Student: An arginine on a loop of our target, a putative peroxiredoxin, meets several residues of the starting nanobody.

The target is: MATIKVGDAAPQGTFNYVPYSPELESGAACGIPVKLNIDEWKGKKVVLISVPGAFTPTCHVNHIPPYLEKFEEFKAKGVDVIAVLAANDAFVMSGWGRFLGFKDKILALSDTGAEWSKALGLTVDLSAVGFGTRTARYAIVLDDLKVKYLGVEPERGVTVSGAEAVLAAL

The starting binder is: QVQLQESGGGLVQAGGSLRLSCTTSGFTDDNYLVSWFRQAPGEEREFVGRILVLGGEIRYADSVKGRFTISRDNAKNTFYLQMNSLKTEDTAVYYCAALDLEWFILYWGQGTQVTVSS

This is the structural model for those sequences.
Amino acid sequence: MATIKVGDAAPQGTFNYVPYSPELESGAACGIPVKLNIDEWKGKKVVLISVPGAFTPTCHVNHIPPYLEKFEEFKAKGVDVIAVLAANDAFVMSGWGRFLGFKDKILALSDTGAEWSKALGLTVDLSAVGFGTRTARYAIVLDDLKVKYLGVEPERGVTVSGAEAVLAAL
Amino acid sequence: QVQLQESGGGLVQAGGSLRLSCTTSGFTDDNYLVSWFRQAPGEEREFVGRILVLGGEIRYADSVKGRFTISRDNAKNTFYLQMNSLKTEDTAVYYCAALDLEWFILYWGQGTQVTVSS
Repeated sequence: MATIKVGDAAPQGTFNYVPYSPELESGAACGIPVKLNIDEWKGKKVVLISVPGAFTPTCHVNHIPPYLEKFEEFKAKGVDVIAVLAANDAFVMSGWGRFLGFKDKILALSDTGAEWSKALGLTVDLSAVGFGTRTARYAIVLDDLKVKYLGVEPERGVTVSGAEAVLAAL
Repeated sequence: QVQLQESGGGLVQAGGSLRLSCTTSGFTDDNYLVSWFRQAPGEEREFVGRILVLGGEIRYADSVKGRFTISRDNAKNTFYLQMNSLKTEDTAVYYCAALDLEWFILYWGQGTQVTVSS
């Protein structure tokens, strides 16, 4: 159950990620994970998309690719950052972003331990079946660190967290 | 909409047998797994066994191996937990759970009480 609503300030926190560089595309280099503090997005319009896991069927095929396809439409609406997060570690997220072709357009972030999503009340507990605590499927738009849109998927499907729904709400 | 319904719980004497059922609905393919868990009062939930529906691979917790058996009714989306040689320590609420492997959504049944008397 979400504890955050439109109008609230985004909770503080950090993500881990591997910054994009062209040399990573060869597969011979892994890069180095660094931290991204949420305060770095002060003054920016940010679209964050959360998925239960990198490389999982719906995330990989249906949910995330449309954000890349519509990247220019998001930029035309004033979006400064598009980022995808999951509880996977930064190396897994980096590899997944490369596979999907994110390059320097979309950030692939590790919400390590699902800690940031937990502060929003947006986790799913899959520990009983061997996947640990994961982030829920949601999209959130931050404008100067304030929540302007929140779309949490209540069941199977990509509806309120999909690229079209978020774009229409901008 | 996915739903799970357990049935078959009750009171049984030690050494006896009981069969639990878990009926699943709302899945359109076999790309999910069904797990059985149990929880005694004041204790953490304990894994009992699971079946990967696609392919039928089954795994059991060490505490129930040789006594409990999971099976599926191929004509219906019903999964069974056959519990033999029951002990008083098997007393618990038994839950079935299903993980949709496409959407990563974990569904829980409401639970069914099994009480093993001495």

How do we judge substitutions around that arginine, R156, and elsewhere?

Tutor: The structures and the outcomes at their interfaces are all computed, not measured. Each design is compared with the best so far, the working design. Numbering runs sequentially along each chain, without an antibody scheme. Substitutions are always in the binder.

Student: In the binder's CDR3 loop, I105 rests against target E155 and R156, and L106 against L126. Is I105L/L106K a gain, a loss or a wash?

Tutor: A predicted loss, with no reliable binding pose. Lysine may suit the nonpolar target L126 poorly, but either substitution could be responsible.

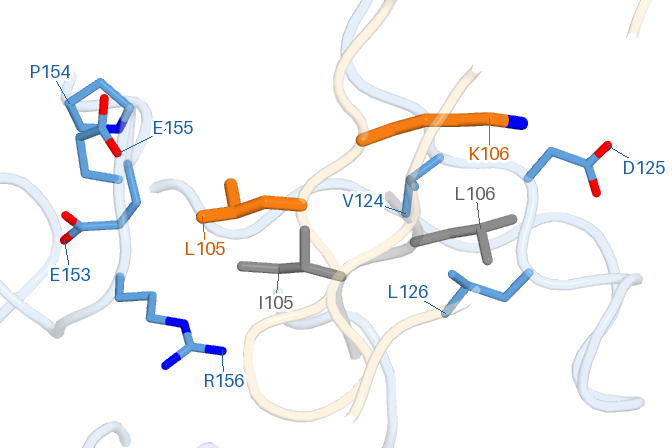
I105L/L106K near target L126, E155 and R156, with old side chains gray, new ones orange and target residues blue. Throughout, dashed lines are the polar contacts of just the one model drawn; some don't hold up in repeat predictions, and the text doesn't count them.

Student: E102 makes a backbone hydrogen bond with target T58, and W103 lies against T58, R156 and G157. Is E102D/W103D tighter, looser or the same?

Tutor: Predicted tighter, so it becomes the working design. D102 holds target T58 through backbone hydrogen bonds. D103 hydrogen-bonds to T58 and the G157 backbone and forms a salt bridge with R156. A small carboxylate plausibly fits these polar partners better than a bulky ring, though both substitutions came together.

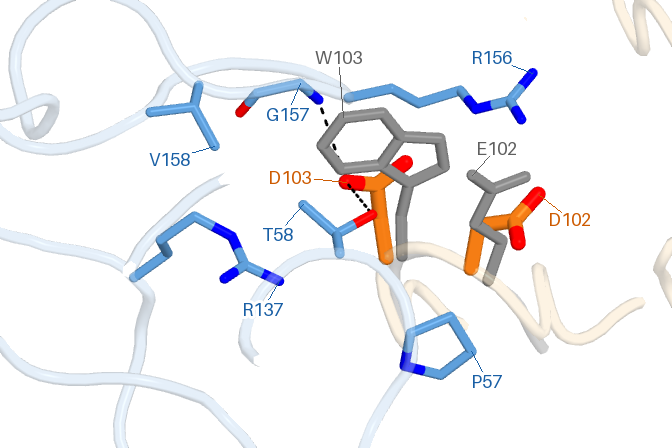
E102D/W103D beside target T58, R156 and G157.

Student: D103A/F104D changes that aspartate and the ring touching target T56, L126 and F131. Better, worse or a tie?

Tutor: Far worse by prediction, and the binder cannot be placed confidently. Alanine cannot form a salt bridge, and aspartate probably pays to shed water in a nonpolar pocket.

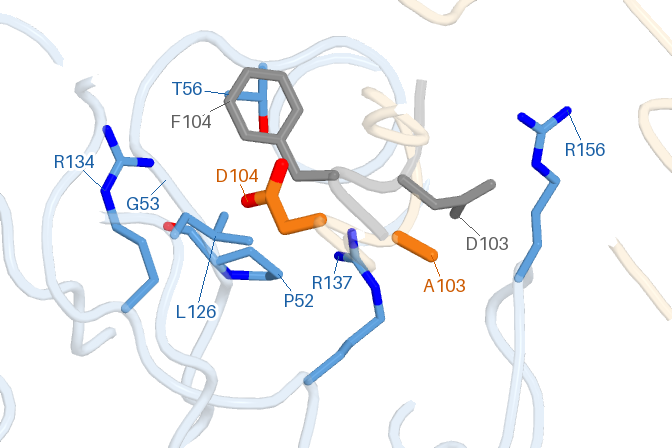
D103A/F104D near target T56, L126 and R156.

Student: L99 contacts target V129 and F131, L101 grazes P57, and D102 bonds to T58. Does L99Q/L101Y/D102E gain or lose?

Tutor: It is predicted to lose heavily, with no dependable pose. Glutamate already served at 102 in the starting binder, so suspicion falls more on polar glutamine or bulky tyrosine.

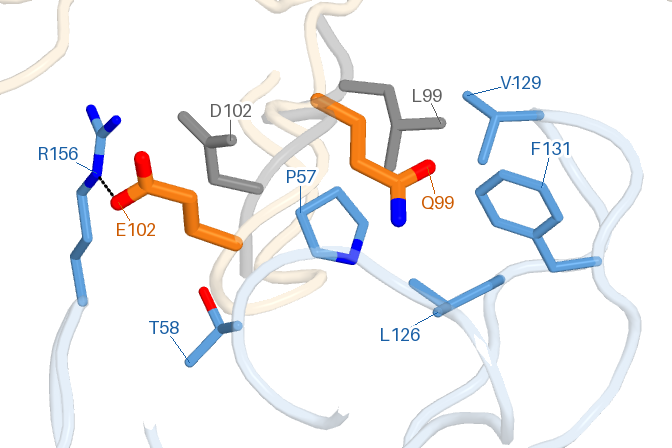
L99Q and D102E near target T58, V129 and F131.

Student: D100 pairs with target R156, L106 contacts L126 and V129, and Y107 brushes R156. What is the verdict on D100K/L106V/Y107R?

Tutor: Much looser binding is expected, and the pose is uncertain. Two new positive charges near the target's arginine could well repel it.

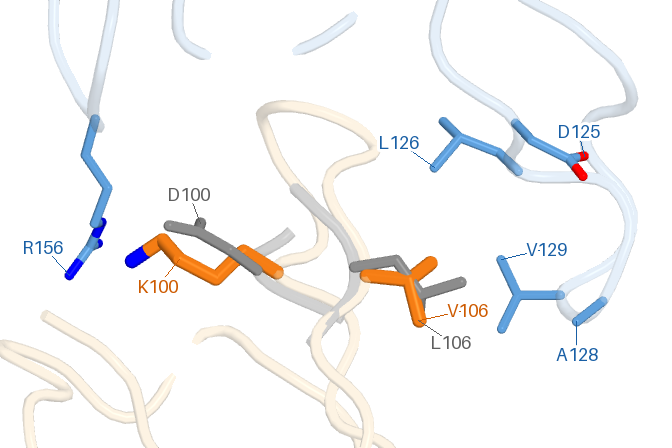
D100K and L106V laid onto the earlier pose, near target L126, V129 and R156.

Student: F27 skims target R156, while D103 links T58, R156 and G157. How would you tag F27T/D103S?

Tutor: Far worse, as computed, with no convincing placement. Serine can hydrogen-bond but lacks the charge, which may matter more than the marginal ring.

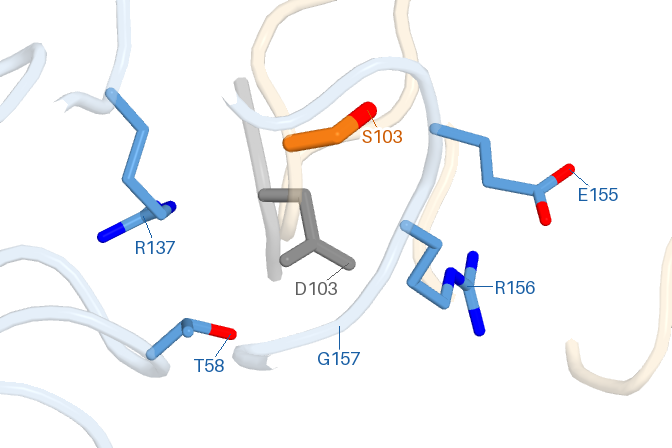
D103S beside target T58, R156 and G157.

Student: D100Q/D102L/D103T replaces all three aspartates facing target T58 and R156. Gain, loss or wash?

Tutor: A large predicted loss, without a trustworthy pose. Removing the acids probably dismantles the polar network, though their shares cannot be separated.

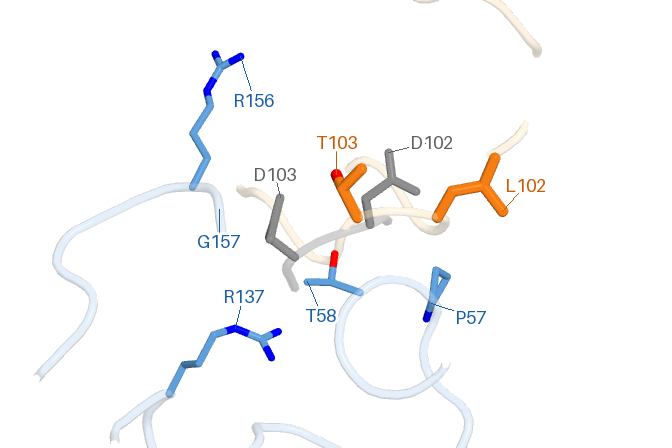
D102L and D103T near target P57, T58 and R156.

Student: G26 now only grazes target R156, while L99 and F104 flank target F131. Is G26E/L99N/F104Y tighter or looser?

Tutor: Predicted much looser, with no settled pose. An amide and a hydroxyl may be costly to bury against that greasy surface.

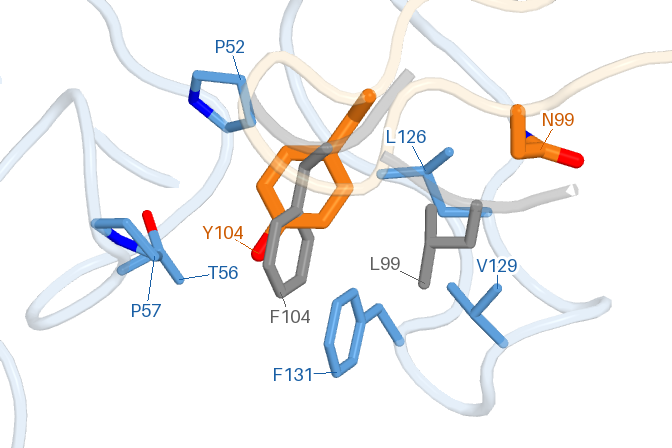
L99N and F104Y near target L126, V129 and F131.

Student: T28Y/L99W/F104W enlarges the same nonpolar pair, plus T28, which brushes target R156. Better or worse?

Tutor: Far worse in the prediction, which finds no clear pose. Tryptophan is hydrophobic too, so crowding is a plausible cause.

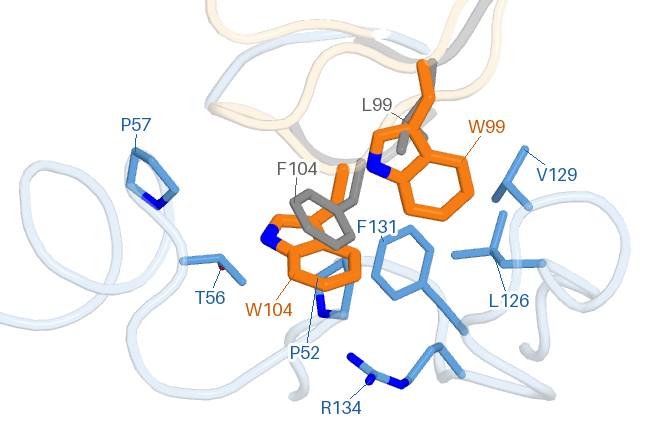
L99W and F104W near target T56, L126, V129 and F131.

Student: F104 and L106 both lean on target L126. Does F104Y/L106R gain anything?

Tutor: It is a large computed loss, and placement is unreliable. Both substitutions bring polar groups to a patch that seems to prefer hydrocarbon. Tyrosine has accompanied losses twice, but never alone.

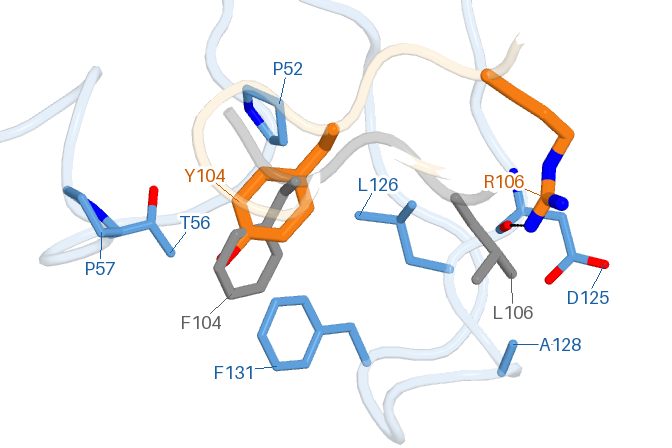
F104Y/L106R near target T56, L126 and F131.

Student: L101 just reaches target P57, and F104 sits against T56, L126 and F131. Your verdict on L101F/F104M?

Tutor: Predicted tighter, and this is the new working design. F101 still only grazes target P57, while M104 keeps the pocket contacts and adds P52. Flexible methionine may settle in more easily, but F101 could contribute too.

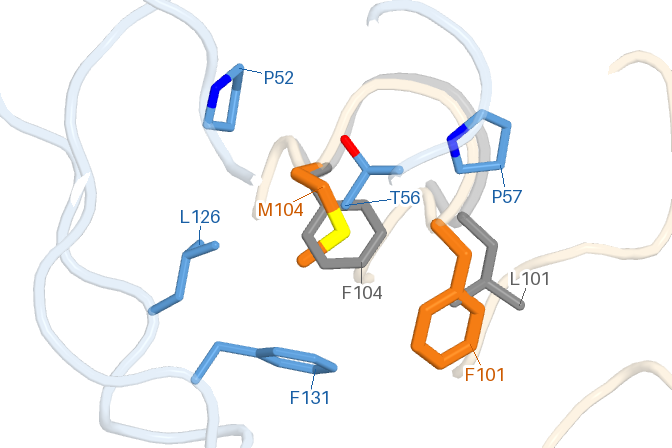
L101F/F104M beside target P52, P57, L126 and F131.

Student: With F101 grazing target P57 and L106 on L126 and V129, is F101W/L106V better, worse or tied?

Tutor: Predicted far worse. W101 gains nothing, V106 loses target V129, and binder D100 stops packing against R156. Valine may be too short to span the patch.

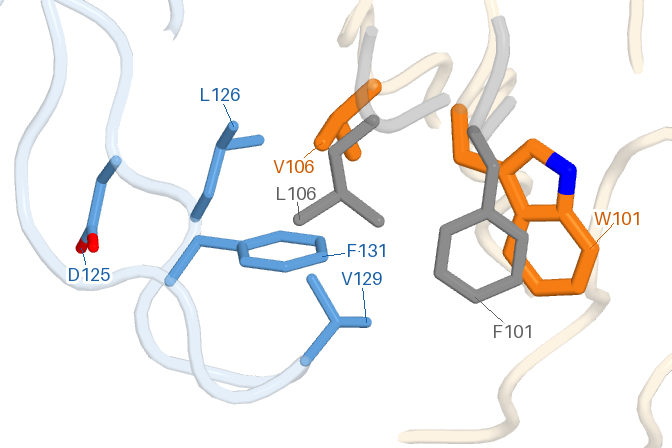
F101W/L106V near target L126, V129 and F131.

Student: I105 presses on target R156, and Y107 lightly touches it. Is I105V/Y107N a gain or a loss?

Tutor: A large predicted loss. V105 still meets the arginine, while N107 has no lasting target contact. So small a contact change doesn't explain the drop.

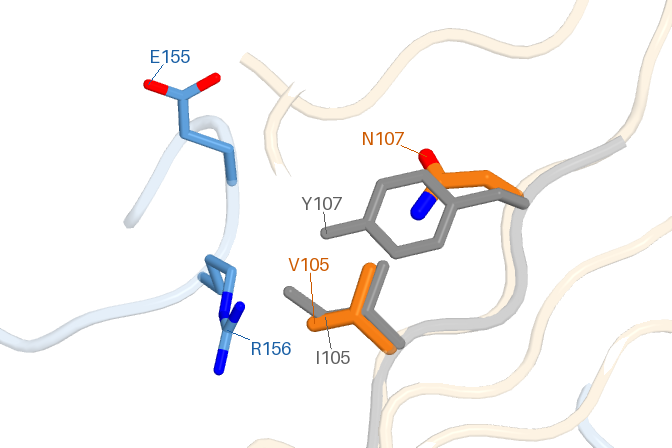
I105V/Y107N near target E155 and R156.

Student: D100E/I105L/Y107F alters those two and the aspartate paired with target R156. Tighter, looser or the same?

Tutor: Looser, as modelled. L105 adds target E155, but F107 loses contact, and binder E100 and D102 both lose salt bridges to R156. Glutamate's extra carbon may misplace the charge.

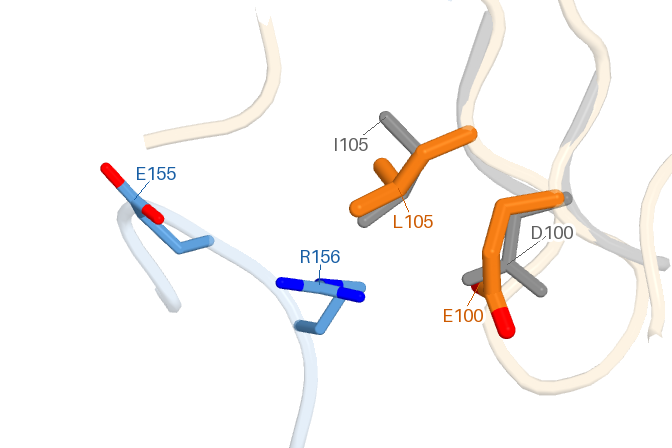
D100E and I105L beside target E155 and R156.

Student: L33 skims target V129, L99 contacts V129 and F131, and M104 occupies the pocket. Which tag fits L33Q/L99Y/M104R?

Tutor: Far worse by prediction, with no credible pose. Burying arginine among mostly nonpolar neighbours is a likely cost, though the other substitutions may add to it.

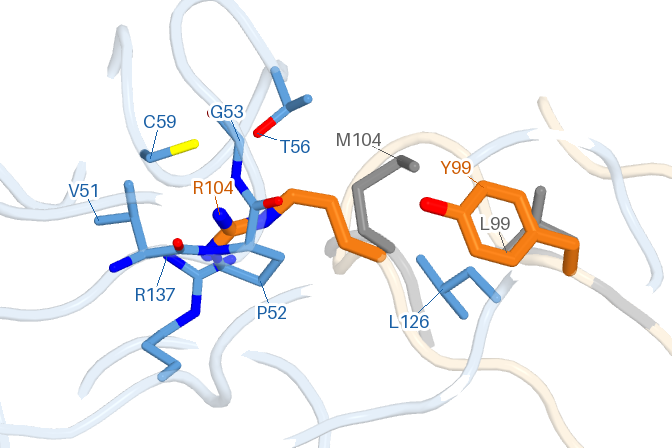
L99Y and M104R laid onto the earlier pose, near target P52, T56 and L126.

Student: D29 and G55 make no consistent target contact, and L33 skims target V129. Is D29N/L33E/G55T a gain, a loss or a wash?

Tutor: A predicted gain, carried forward as the working design. E33 still only skims V129, and N29 and T55 have no steady partner on the target, so their contacts don't explain it.

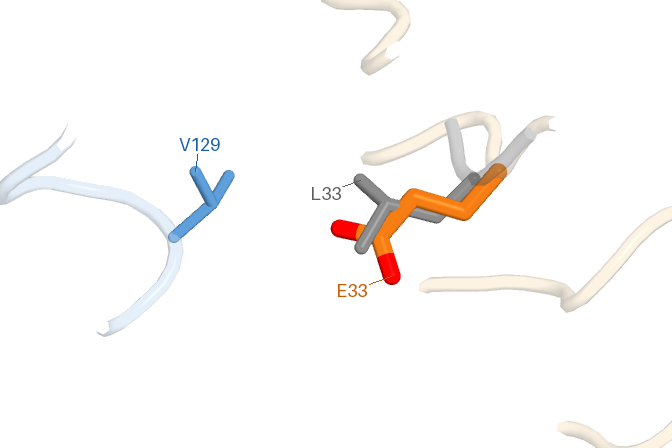
L33E beside target V129.

Student: F27 brushes target R156, D102 meets P57 and T58, and I105 now covers E155 and R156. Does F27D/D102E/I105D tighten or loosen binding?

Tutor: It is expected to loosen it. D27 gains a salt bridge to target R156 and E102 keeps the same partners, but D105 hardly reaches R156 and leaves E155. Lost packing, or repulsion from E155, may outweigh the new bridge.

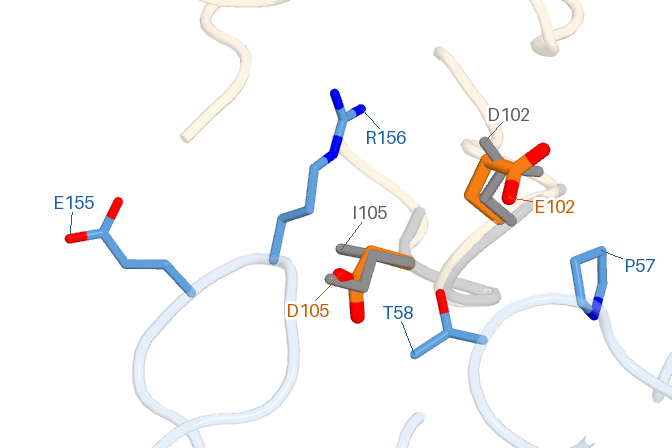
D102E and I105D near target P57, T58, E155 and R156.

Student: F101 now rests on target F131, and M104 on P52, T56, L126 and F131. Is F101T/M104F better, worse or a tie?

Tutor: Predicted worse. F104 reaches the same partners, but T101 gives up target F131 and only grazes P57. Binder T28 gains a hydrogen bond to R156, while D103 loses a salt bridge to target R137. The missing ring and bridge may explain it.

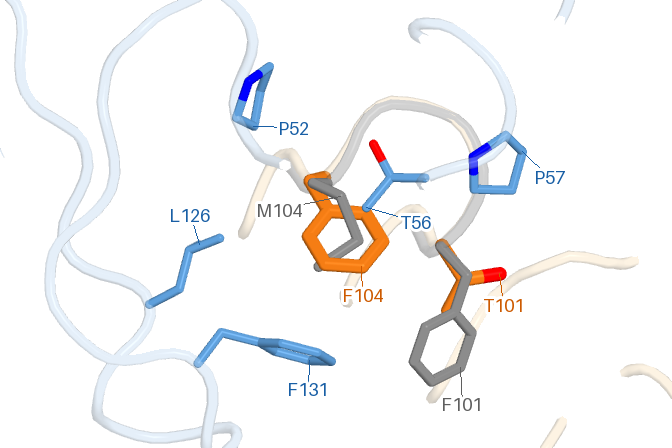
F101T/M104F near target P52, P57, L126 and F131.

Student: Which design comes out best overall?

Tutor: The one carrying D29N/L33E/G55T/L101F/E102D/W103D/F104M. It is predicted to be far better than the start, with a confidently modelled interface.

Its sequence is: QVQLQESGGGLVQAGGSLRLSCTTSGFTNDNYEVSWFRQAPGEEREFVGRILVLTGEIRYADSVKGRFTISRDNAKNTFYLQMNSLKTEDTAVYYCAALDFDDMILYWGQGTQVTVSS

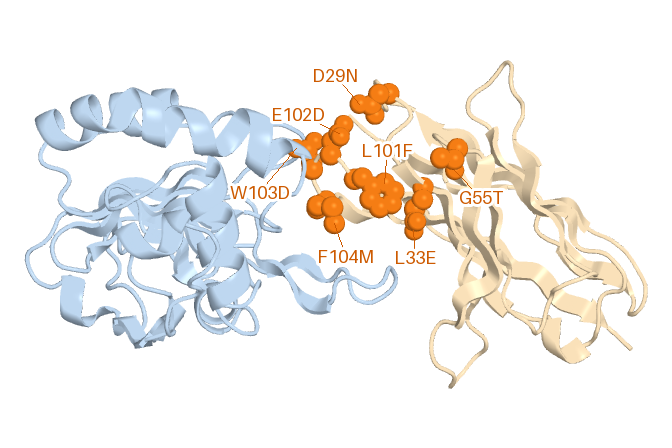
The final complex, with the target pale blue, the binder pale orange and side chains that differ from the start as orange spheres.

Student: So what does this target want from a binder?

Tutor: The predictions favor a CDR3 with an acidic part and a nonpolar part. Short acids serve the first: D100 pairs with target R156, D102 holds T58 through the backbone, and D103 bridges R137 and R156 while bonding to T58 and G157.

In the second, L99, F101 and L106 cover target V129 and F131 between them, M104 fills the pocket of P52, T56, L126 and F131, and I105 lies along E155 and R156. Framework F37 and W108 rest on target A128.

Since substitutions always came in groups, single positions remain inferences. Still, the predictions argue against removing the acids at binder positions 100 and 103, putting charge at 104 through 106, shortening 105 or 106, and placing polar or oversized side chains at 99 and 104.